# Fitting a helical minibinder to a bacterial diamine N-acetyltransferase

The chemical problem at this site is that small nonpolar patches lie among charged and polar side chains, on a surface built from short helices and loops. A binder must cover the former without stranding the latter, since a polar group taken out of water needs a new partner. Here the target is a bacterial diamine N-acetyltransferase, and the binder is a 78-residue minibinder.

Target sequence: MVQNFETHRDSFTISTDQSRLDMPTVYDFLSRSYWAKTRPREYTDAAFANSLVFGIYEGERQIGMARVVTDYTIVAYLCDVFIHEDYRAHGLGKWLMQSMLDYPDLKHVRRWLLATDDAHGLYRQFGFEPLTDVEKWMQRLRPFPGE

Starting binder sequence: MARPLSEKERRRLAKKAERIAKKALKKGSIKAIRKAINELREIIKIFARSGGLESKEAKRVSKLYYELHEALSKLRRR

In silico complex, binder last:
């Protein structure tokens, strides 16, 4: 059983307690993302219900999130990272990355994976690098209903 | 691995979710609504793991889930 994690910086909180998530806010963030604009709500609900989710909060207001698909030991796939546009110049992305990598339940993870169009500089600071031997990696894509 | 849900099973889960959400919204407390959210999250997992996520019943549960979260958000602002 995964324990809830919480850490604080000034007025901001990062927490894995899913009871704090504001799902209307999650849907709004995803609607403004380049990767999830067309994702059906029931898919988001199921994906979040089956993932480790870090929420970022100012008081009770949710201002960011990240979703981690993981077995807590070998692999972690980092996705759905979003910080509210008005809060992006506050170092919260770096703090989120540091908090996730320092989270005890993820400390043994051998391989972290992510895909990003525009945040390579952030992730490189935490040891992420472009895939070498890209041909070793394969995907099978199943479209959402209506795509 | 769970086997696919029958139509009857999907309808039963959706009606269960509806009863849970209606009761919590009528009571109107933060505690009752949080409990209902947790219960619907478990039902959502069942639809996902049984191949039922594209059903009209799963969409109905998702709508109820959204309504519970909206109600909780309003109560937290008071």
């Amino acid at each position: 059983m995964v324990q809830n994690f919480e850490t604080h910086r000034d007025s901001f909180t990062i927490s894995t307690d899913q009871s704090r998530l504001d799902m209307p806010t999650v849907y709004d963030f995803l609607s403004r993302s380049y990767w999830a604009k067309t994702r059906p709500r029931e898919y988001t609900d199921a994906a979040f219900a089956n993932s480790l989710v870090f929420g970022i909060y100012e008081g009770e207001r949710q201002i960011g999130m990240a979703r981690v698909v993981t077995d807590y030991t070998i692999v972690a796939y980092l996705c759905d990272v979003f910080i509210h546009e008005d809060y992006r110049a506050h170092g919260l992305g770096k703090w989120l990355m540091q908090s996730m990598l320092d989270y005890p339940d993820l400390k043994h993870v051998r391989r972290w994976l992510l895909a990003t169009d525009d945040a390579h500089g952030l992730y490189r600071q935490f040891g992420f690098e472009p895939l070498t031997d890209v041909e070793k990696w394969m995907q099978r894509l199943r479209p959402f209903p209506g795509e | 691995m769970a086997r696919p849900l029958s139509e009857k099973e999907r309808r039963r889960l959706a009606k269960k979710a509806e009863r849970i959400a209606k009761k919590a919204l009528k009571k109107g407390s933060i505690k009752a609504i949080r409990k209902a959210i947790n219960e619907l999250r478990e039902i959502i997992k069942i639809f996902a793991r049984s191949g039922g996520l594209e059903s009209k019943e799963a969409k109905r549960v998702s709508k109820l889930y959204y309504e519970l979260h909206e109600a909780l958000s309003k109560l937290r602002r008071r």

All structures and changes in binding are computed predictions, and none has been confirmed by measurement.

The binder meets the target with helix 2, helix 3 and the loop between them. Each design makes its substitutions in the reference, the best binder so far, and is compared with it. Both chains have an Arg41, so its owner is always specified.

## The two helices and their connecting loop

Design 1. Is Lys45Arg + Tyr65Phe predicted to be a gain-of-affinity pair?

Result: No, predicted affinity falls, and the starting binder remains the reference. On helix 2, Lys45 rests against target Ala49. Arginine keeps that contact, hydrogen-bonds to the Ala49 backbone and reaches target Asn50. On helix 3, Phe65 lies against target Met23 and Asp45, as tyrosine does. Binder Arg76 also gains a hydrogen bond to the target's Arg20 backbone and a salt bridge with its Glu60. These gains do not explain the decline, and neither substitution can be blamed alone.

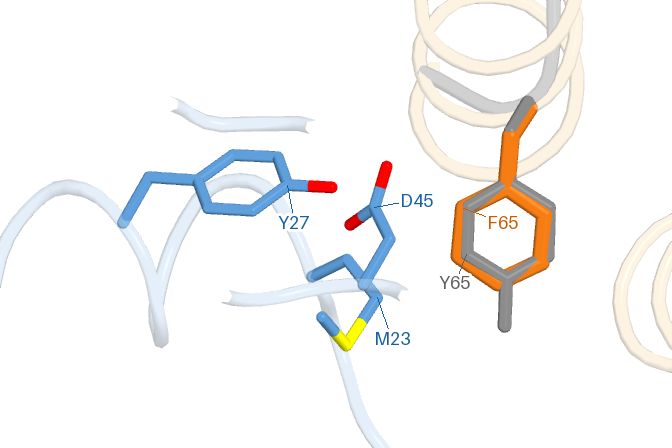
Tyr65Phe beside target Met23, Tyr27 and Asp45, with the old side chain gray, the new one orange and target residues blue. Only one of the repeated predictions is pictured each time, with dashes for its possible hydrogen bonds; only those that persist from model to model count as bonds in the text.

Design 2. Is Glu54Asp harmful or helpful?

Result: Helpful, according to the prediction. In the binder's loop, Glu54 hydrogen-bonds to target Tyr43 and lies against Tyr43 and Pro145. Aspartate gives up the packing, keeps the hydrogen bond and forms a salt bridge with target Arg142. Binder Arg76 also pairs with target Glu60. The charge is unchanged, so the shorter side chain probably places its carboxylate more favorably. This design becomes the reference.

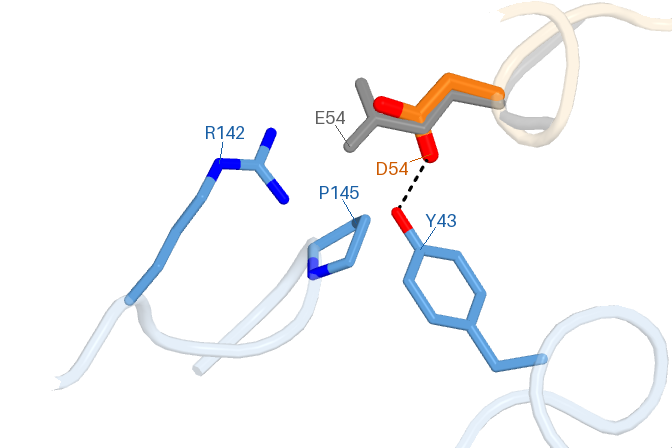
Glu54Asp with target Tyr43, Arg142 and Pro145.

Design 3. True or false: compared with the reference, Leu72Glu changes predicted binding very little.

Result: False; predicted binding deteriorates sharply, and Leu72 stays. Both leucine and glutamate at this helix 3 position only graze target Ser19. Farther away, binder Ser62 loses its hydrogen bond to target Arg41. The local contacts explain little, but a charge replacing leucine might disturb the binder's own packing and shift the helix.

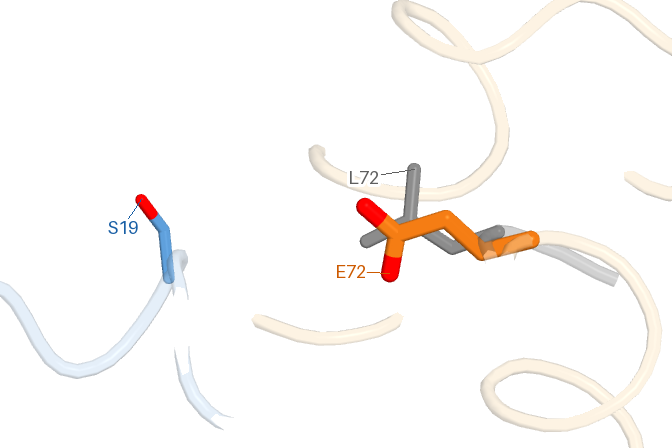
Leu72Glu near target Ser19.

## Helix 2 and the neighboring face of helix 3

Design 4. Is the target expected to be bound less tightly after Lys45Ile?

Result: Yes, much less tightly in the model, so the reference stands. Isoleucine touches target Ala49 just as lysine does, but binder Ser62 loses its hydrogen bond to target Arg41. Lysine offers a flexible hydrocarbon chain with a charged tip that can remain in water. A stiff, branched side chain may fit this spot less well despite having the same partner.

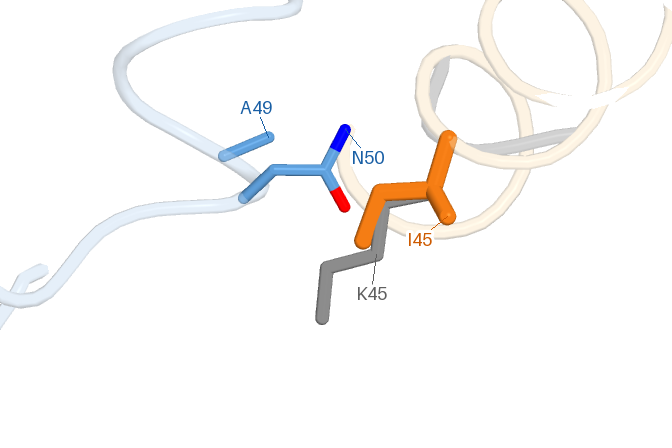
Lys45Ile with target Ala49 and Asn50.

Design 5. Judge the binder's Arg41Phe variant: does predicted binding drop?

Result: Yes, it drops steeply, and the substitution is discarded. In the reference, this helix 2 arginine hydrogen-bonds to target Gln18 and lies along Gln18 and Ala49. With phenylalanine, the complex cannot be modelled reliably, so there are no new contacts to read. The ring cannot supply arginine's hydrogen bond, which is one plausible cause.

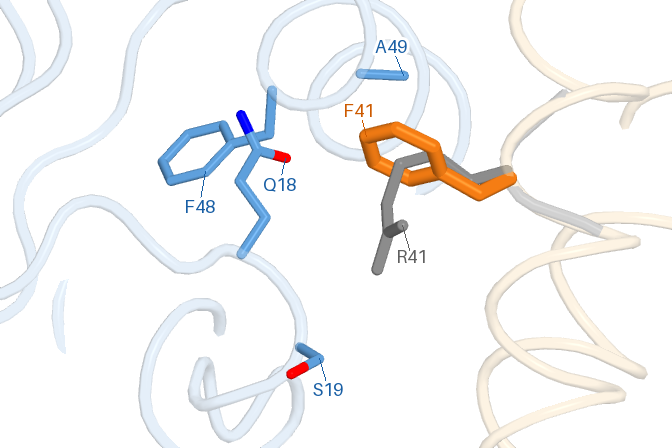
Binder Arg41Phe with target Gln18, Ser19, Phe48 and Ala49.

Design 6. Relative to the reference, would Ala48Thr + Ser62Glu be expected to raise or lower binding?

Result: Lower it, most likely by a lot, and neither substitution is kept. Ala48 on helix 2 only brushes target Ala46 and Asn50. Ser62 on helix 3 hydrogen-bonds to target Arg41 and Asp45 and sits against Glu42. The variant has no dependable placement on the target. Glutamate would add bulk and negative charge beside two target acids, but crowding by threonine could also contribute.

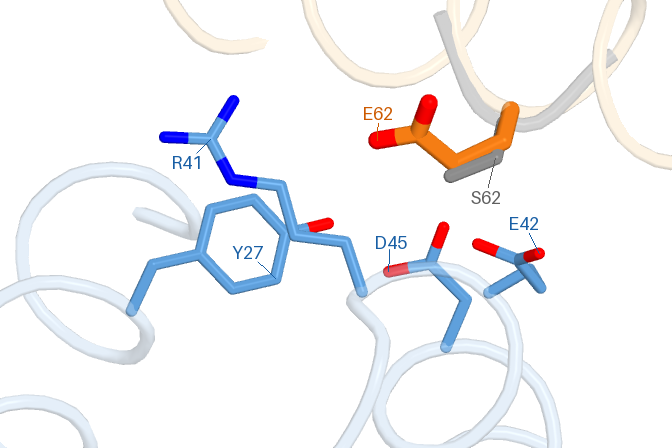
Ser62Glu among target Tyr27, Arg41, Glu42 and Asp45.

Design 7. Does Arg34Phe + Lys45Glu give a computed gain of affinity?

Result: No, computed affinity is greatly reduced, and the reference is unchanged. On helix 2, Arg34 scarcely reaches target Ser19, whereas phenylalanine settles against it. Glu45 keeps lysine's contact with target Ala49 and adds Asn50. However, binder Lys59 leaves target Glu42, and binder Ser62 loses its bond to target Arg41. Removing two positive charges and adding a negative one may suit this acid-rich site poorly, though the substitutions' separate effects are unknown.

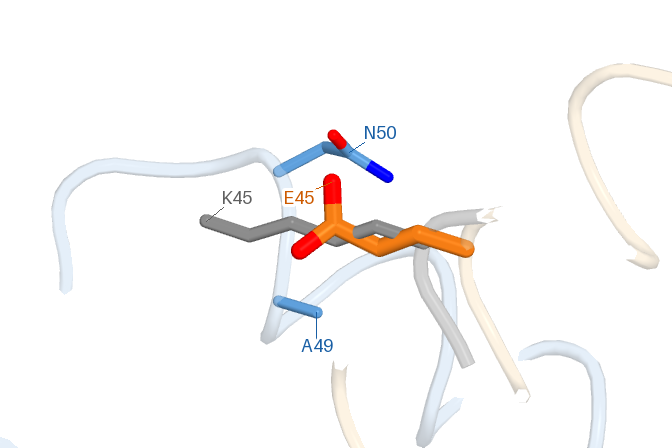
Lys45Glu with target Ala49 and Asn50.

Design 8. Is Ser62Thr helpful or harmful?

Result: Very harmful, the prediction suggests, so serine stays. Threonine at this helix 3 position touches target Glu42 and Asp45 but loses serine's hydrogen bonds to target Arg41 and Asp45. Binder Tyr65 also loses contact with target Met23. The extra methyl group probably prevents the hydroxyl from lining up with its partners. A tight space here would also fit the outcome with glutamate.

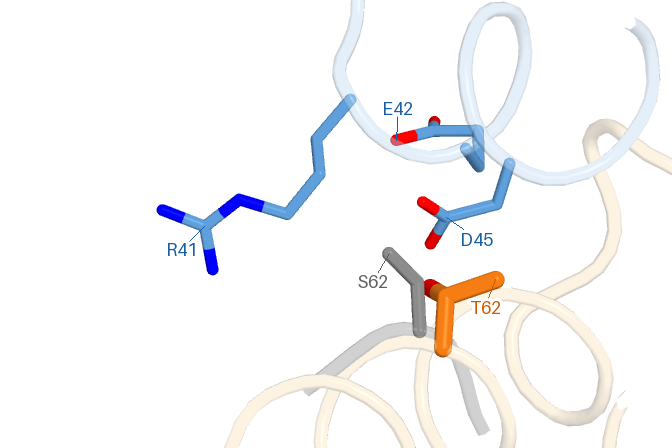
Ser62Thr with target Arg41, Glu42 and Asp45.

## Along the helices and into the loop

Design 9. True or false: Arg77Lys leaves computed binding close to that of the reference.

Result: True; computed binding is about the same, and the reference is retained. Position 77 lies near the end of helix 3, where neither side chain makes lasting contact with the target. Exchanging one positive residue for another there probably leaves the interface undisturbed.

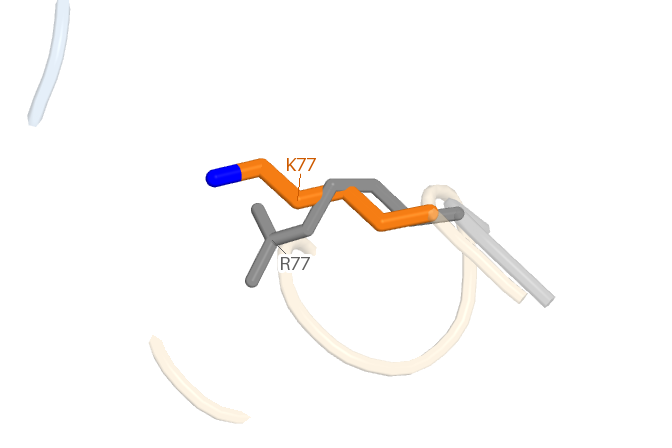
Arg77Lys, with no target residue close enough to be drawn.

Design 10. Will the target be held less tightly, in the model, after binder Arg41His?

Result: Yes, modelled binding is far weaker, and arginine stays on helix 2. Histidine still touches target Ala49 but loses both the hydrogen bond and the packing with target Gln18. Binder Ser62 also loses its bond to target Arg41. Histidine can form hydrogen bonds, so polarity alone seems insufficient: arginine's reach probably matters too.

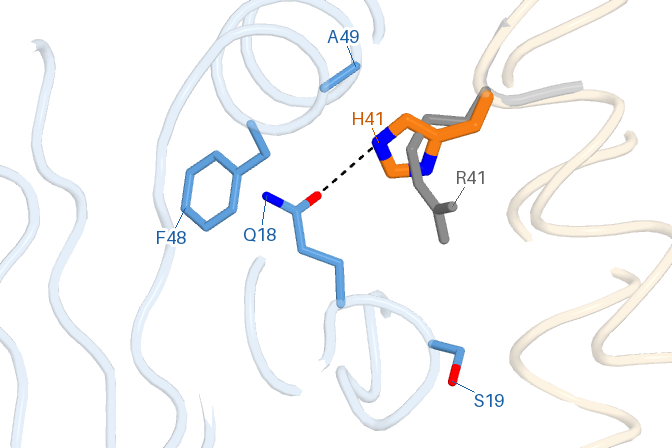
Binder Arg41His with target Gln18, Ser19, Phe48 and Ala49.

Design 11. Judge the Tyr66Ile variant: is binding predicted to drop?

Result: Yes, the predicted drop is large, and the substitution is not kept. In the reference, Tyr66 on helix 3 lies against target Pro24 and Tyr27. Isoleucine touches target Tyr27 and Arg41 but leaves Pro24, while binder Ser62 loses its bond to target Arg41. Aromatic rings stack well against proline, and a shorter branched chain probably cannot cover the same surface.

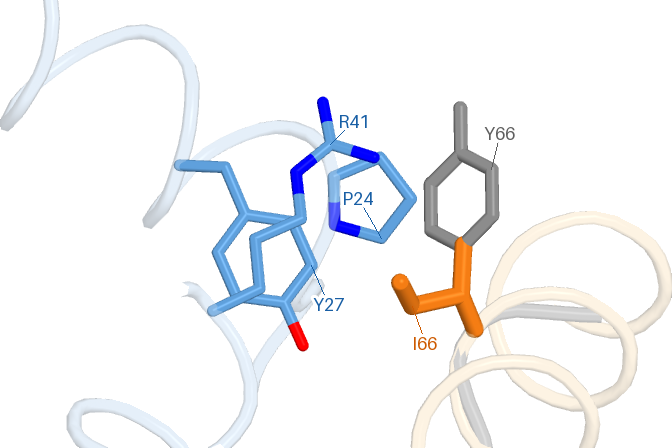
Tyr66Ile with target Pro24, Tyr27 and Arg41.

Design 12. Would Tyr66Val be expected to raise or lower binding relative to the reference?

Result: Lower it, most likely, though by less than isoleucine does. Tyr66 stays. Valine likewise touches target Tyr27 and Arg41 and gives up Pro24, supporting the inference that the ring is useful. This time binder Ser62 keeps its hydrogen bond to target Arg41, which may explain the milder loss.

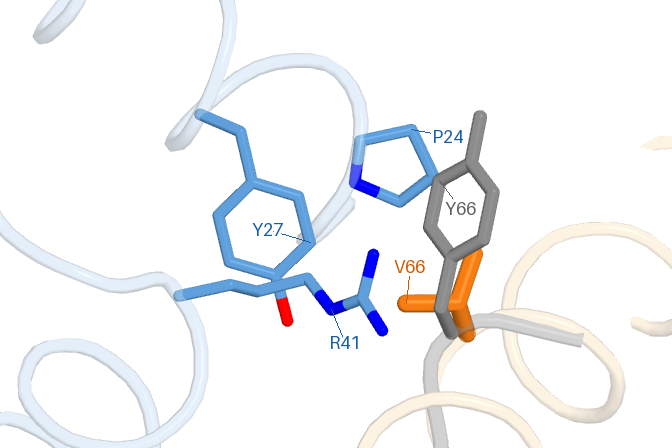
Tyr66Val with target Pro24, Tyr27 and Arg41.

Design 13. Is the binder's Arg41Leu + Tyr66Phe a gain-of-affinity combination in the prediction?

Result: No, predicted affinity falls a long way, and the reference stands. Phe66 preserves the contacts with target Pro24 and Tyr27 and also touches target Arg41. Leu41 keeps target Ala49 but loses Gln18, and binder Ser62 again loses its bond to target Arg41. The resemblance to the histidine variant makes leucine the likelier cause, although a cost from removing tyrosine's hydroxyl cannot be excluded.

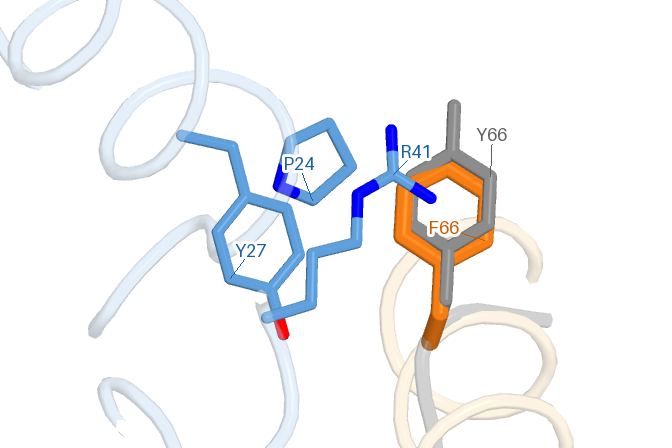
Tyr66Phe with target Pro24, Tyr27 and Arg41.

Design 14. Is Lys63Asp + Ser73Arg harmful or helpful?

Result: Helpful, going by the computed binding. Both positions are on helix 3. Lys63 makes only glancing contact with target Arg41, a like charge, whereas aspartate forms a salt bridge with it. Ser73 hydrogen-bonds to target Asp22, whereas arginine forms a salt bridge with Asp22 and hydrogen-bonds to target Thr25. Each new charge complements its neighbor, which plausibly explains the gain, but their shares cannot be separated. Both join Asp54 in the new reference.

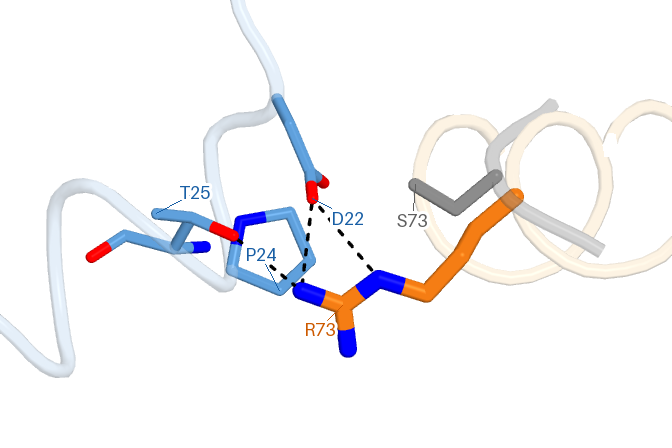
Ser73Arg with target Asp22, Pro24 and Thr25.

Design 15. True or false: Ser50Ala makes very little difference to predicted binding.

Result: True; the prediction is essentially level, and the reference keeps serine. Neither residue at this helix 2 position holds a persistent contact with the target, so removing the hydroxyl apparently costs the interface nothing of note.

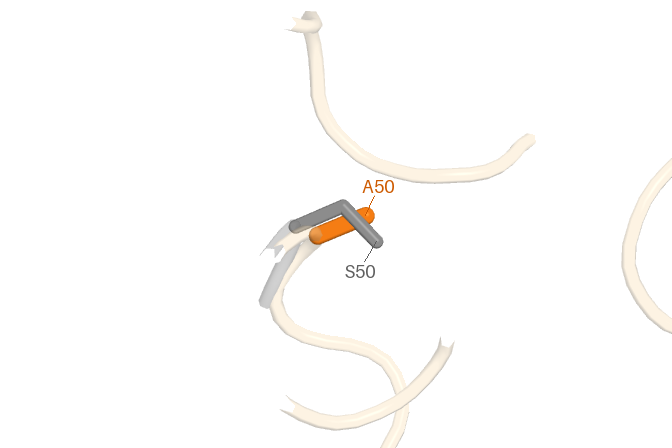
Ser50Ala, with no target residue near enough to be shown.

Design 16. Is the target predicted to be bound less tightly after Asp54Tyr + Tyr65Met?

Result: Yes, far less tightly by the prediction, and neither substitution is carried forward. In the loop, Tyr54 only skims target Tyr43 and Pro145, losing aspartate's hydrogen bond to Tyr43 and salt bridge with Arg142. On helix 3, Met65 keeps target Asp45 but loses Met23. Binder Lys59 also loses the salt bridge it makes with target Glu42 in the reference. Binder Arg34 gains contact with target Ser19, and binder Lys45 with target Asn50 and the Ala49 backbone, but these evidently do not compensate. Either substitution, or both, could be responsible.

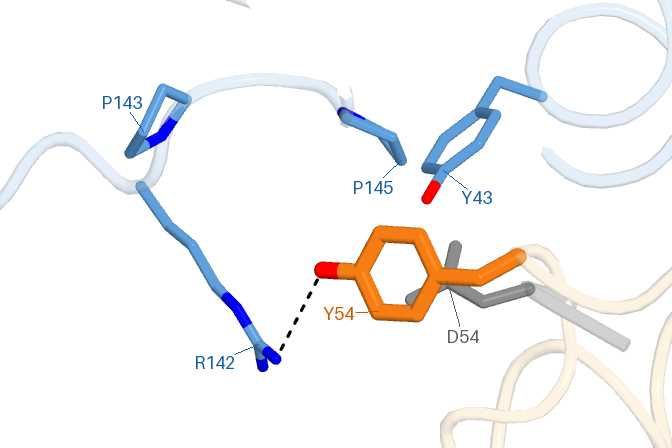
Asp54Tyr with target Tyr43, Arg142, Pro143 and Pro145.

## The whole interface

The best binder is design 14, which carries Glu54Asp + Lys63Asp + Ser73Arg. It is predicted to bind far better than the starting binder, and its interface is modelled with confidence.

Final binder sequence: MARPLSEKERRRLAKKAERIAKKALKKGSIKAIRKAINELREIIKIFARSGGLDSKEAKRVSDLYYELHEALRKLRRR

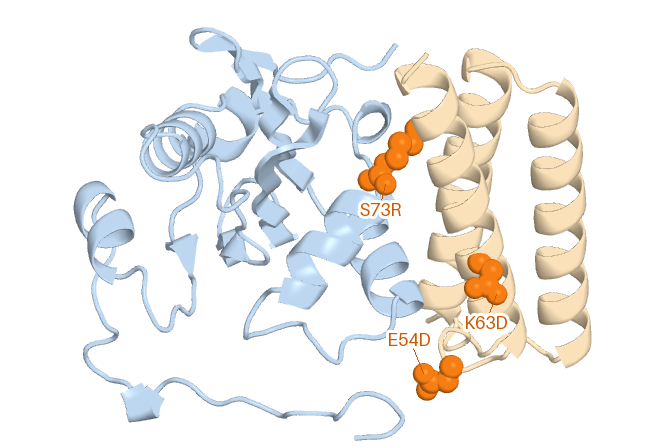
The final complex, with the target pale blue, the binder pale orange and the side chains that differ from the start shown as orange spheres.

The predictions favor complementary charges at the right reach: binder Asp54 with target Arg142 and Tyr43, binder Asp63 with target Arg41, and binder Arg73 with target Asp22 and Thr25. Binder Lys59 adds a salt bridge with target Glu42. Position 62 appears to need serine's small hydroxyl between target Arg41 and Asp45, and many of the largest predicted losses, including some from distant substitutions, coincide with losing its bond to that arginine.

On helix 2, the predictions favor arginine at position 41, long enough to bond to target Gln18, and lysine at 45 against target Ala49. On helix 3, they favor an aromatic ring at 66 across target Pro24 and Tyr27, and leucine over glutamate at 72. Binder Tyr65, His69 and Glu70 help cover the target's Met23 and Pro24, while binder Ile44 and Leu53 pack around its Ala46. These contribute contacts in the model, but none is tested alone.

The predictions argue against enlarging position 62, shortening or neutralizing binder Arg41, and placing isoleucine at 45 or small branched side chains at 66. Conservative substitutions at 50 and 77 appear tolerated but bring no predicted gain.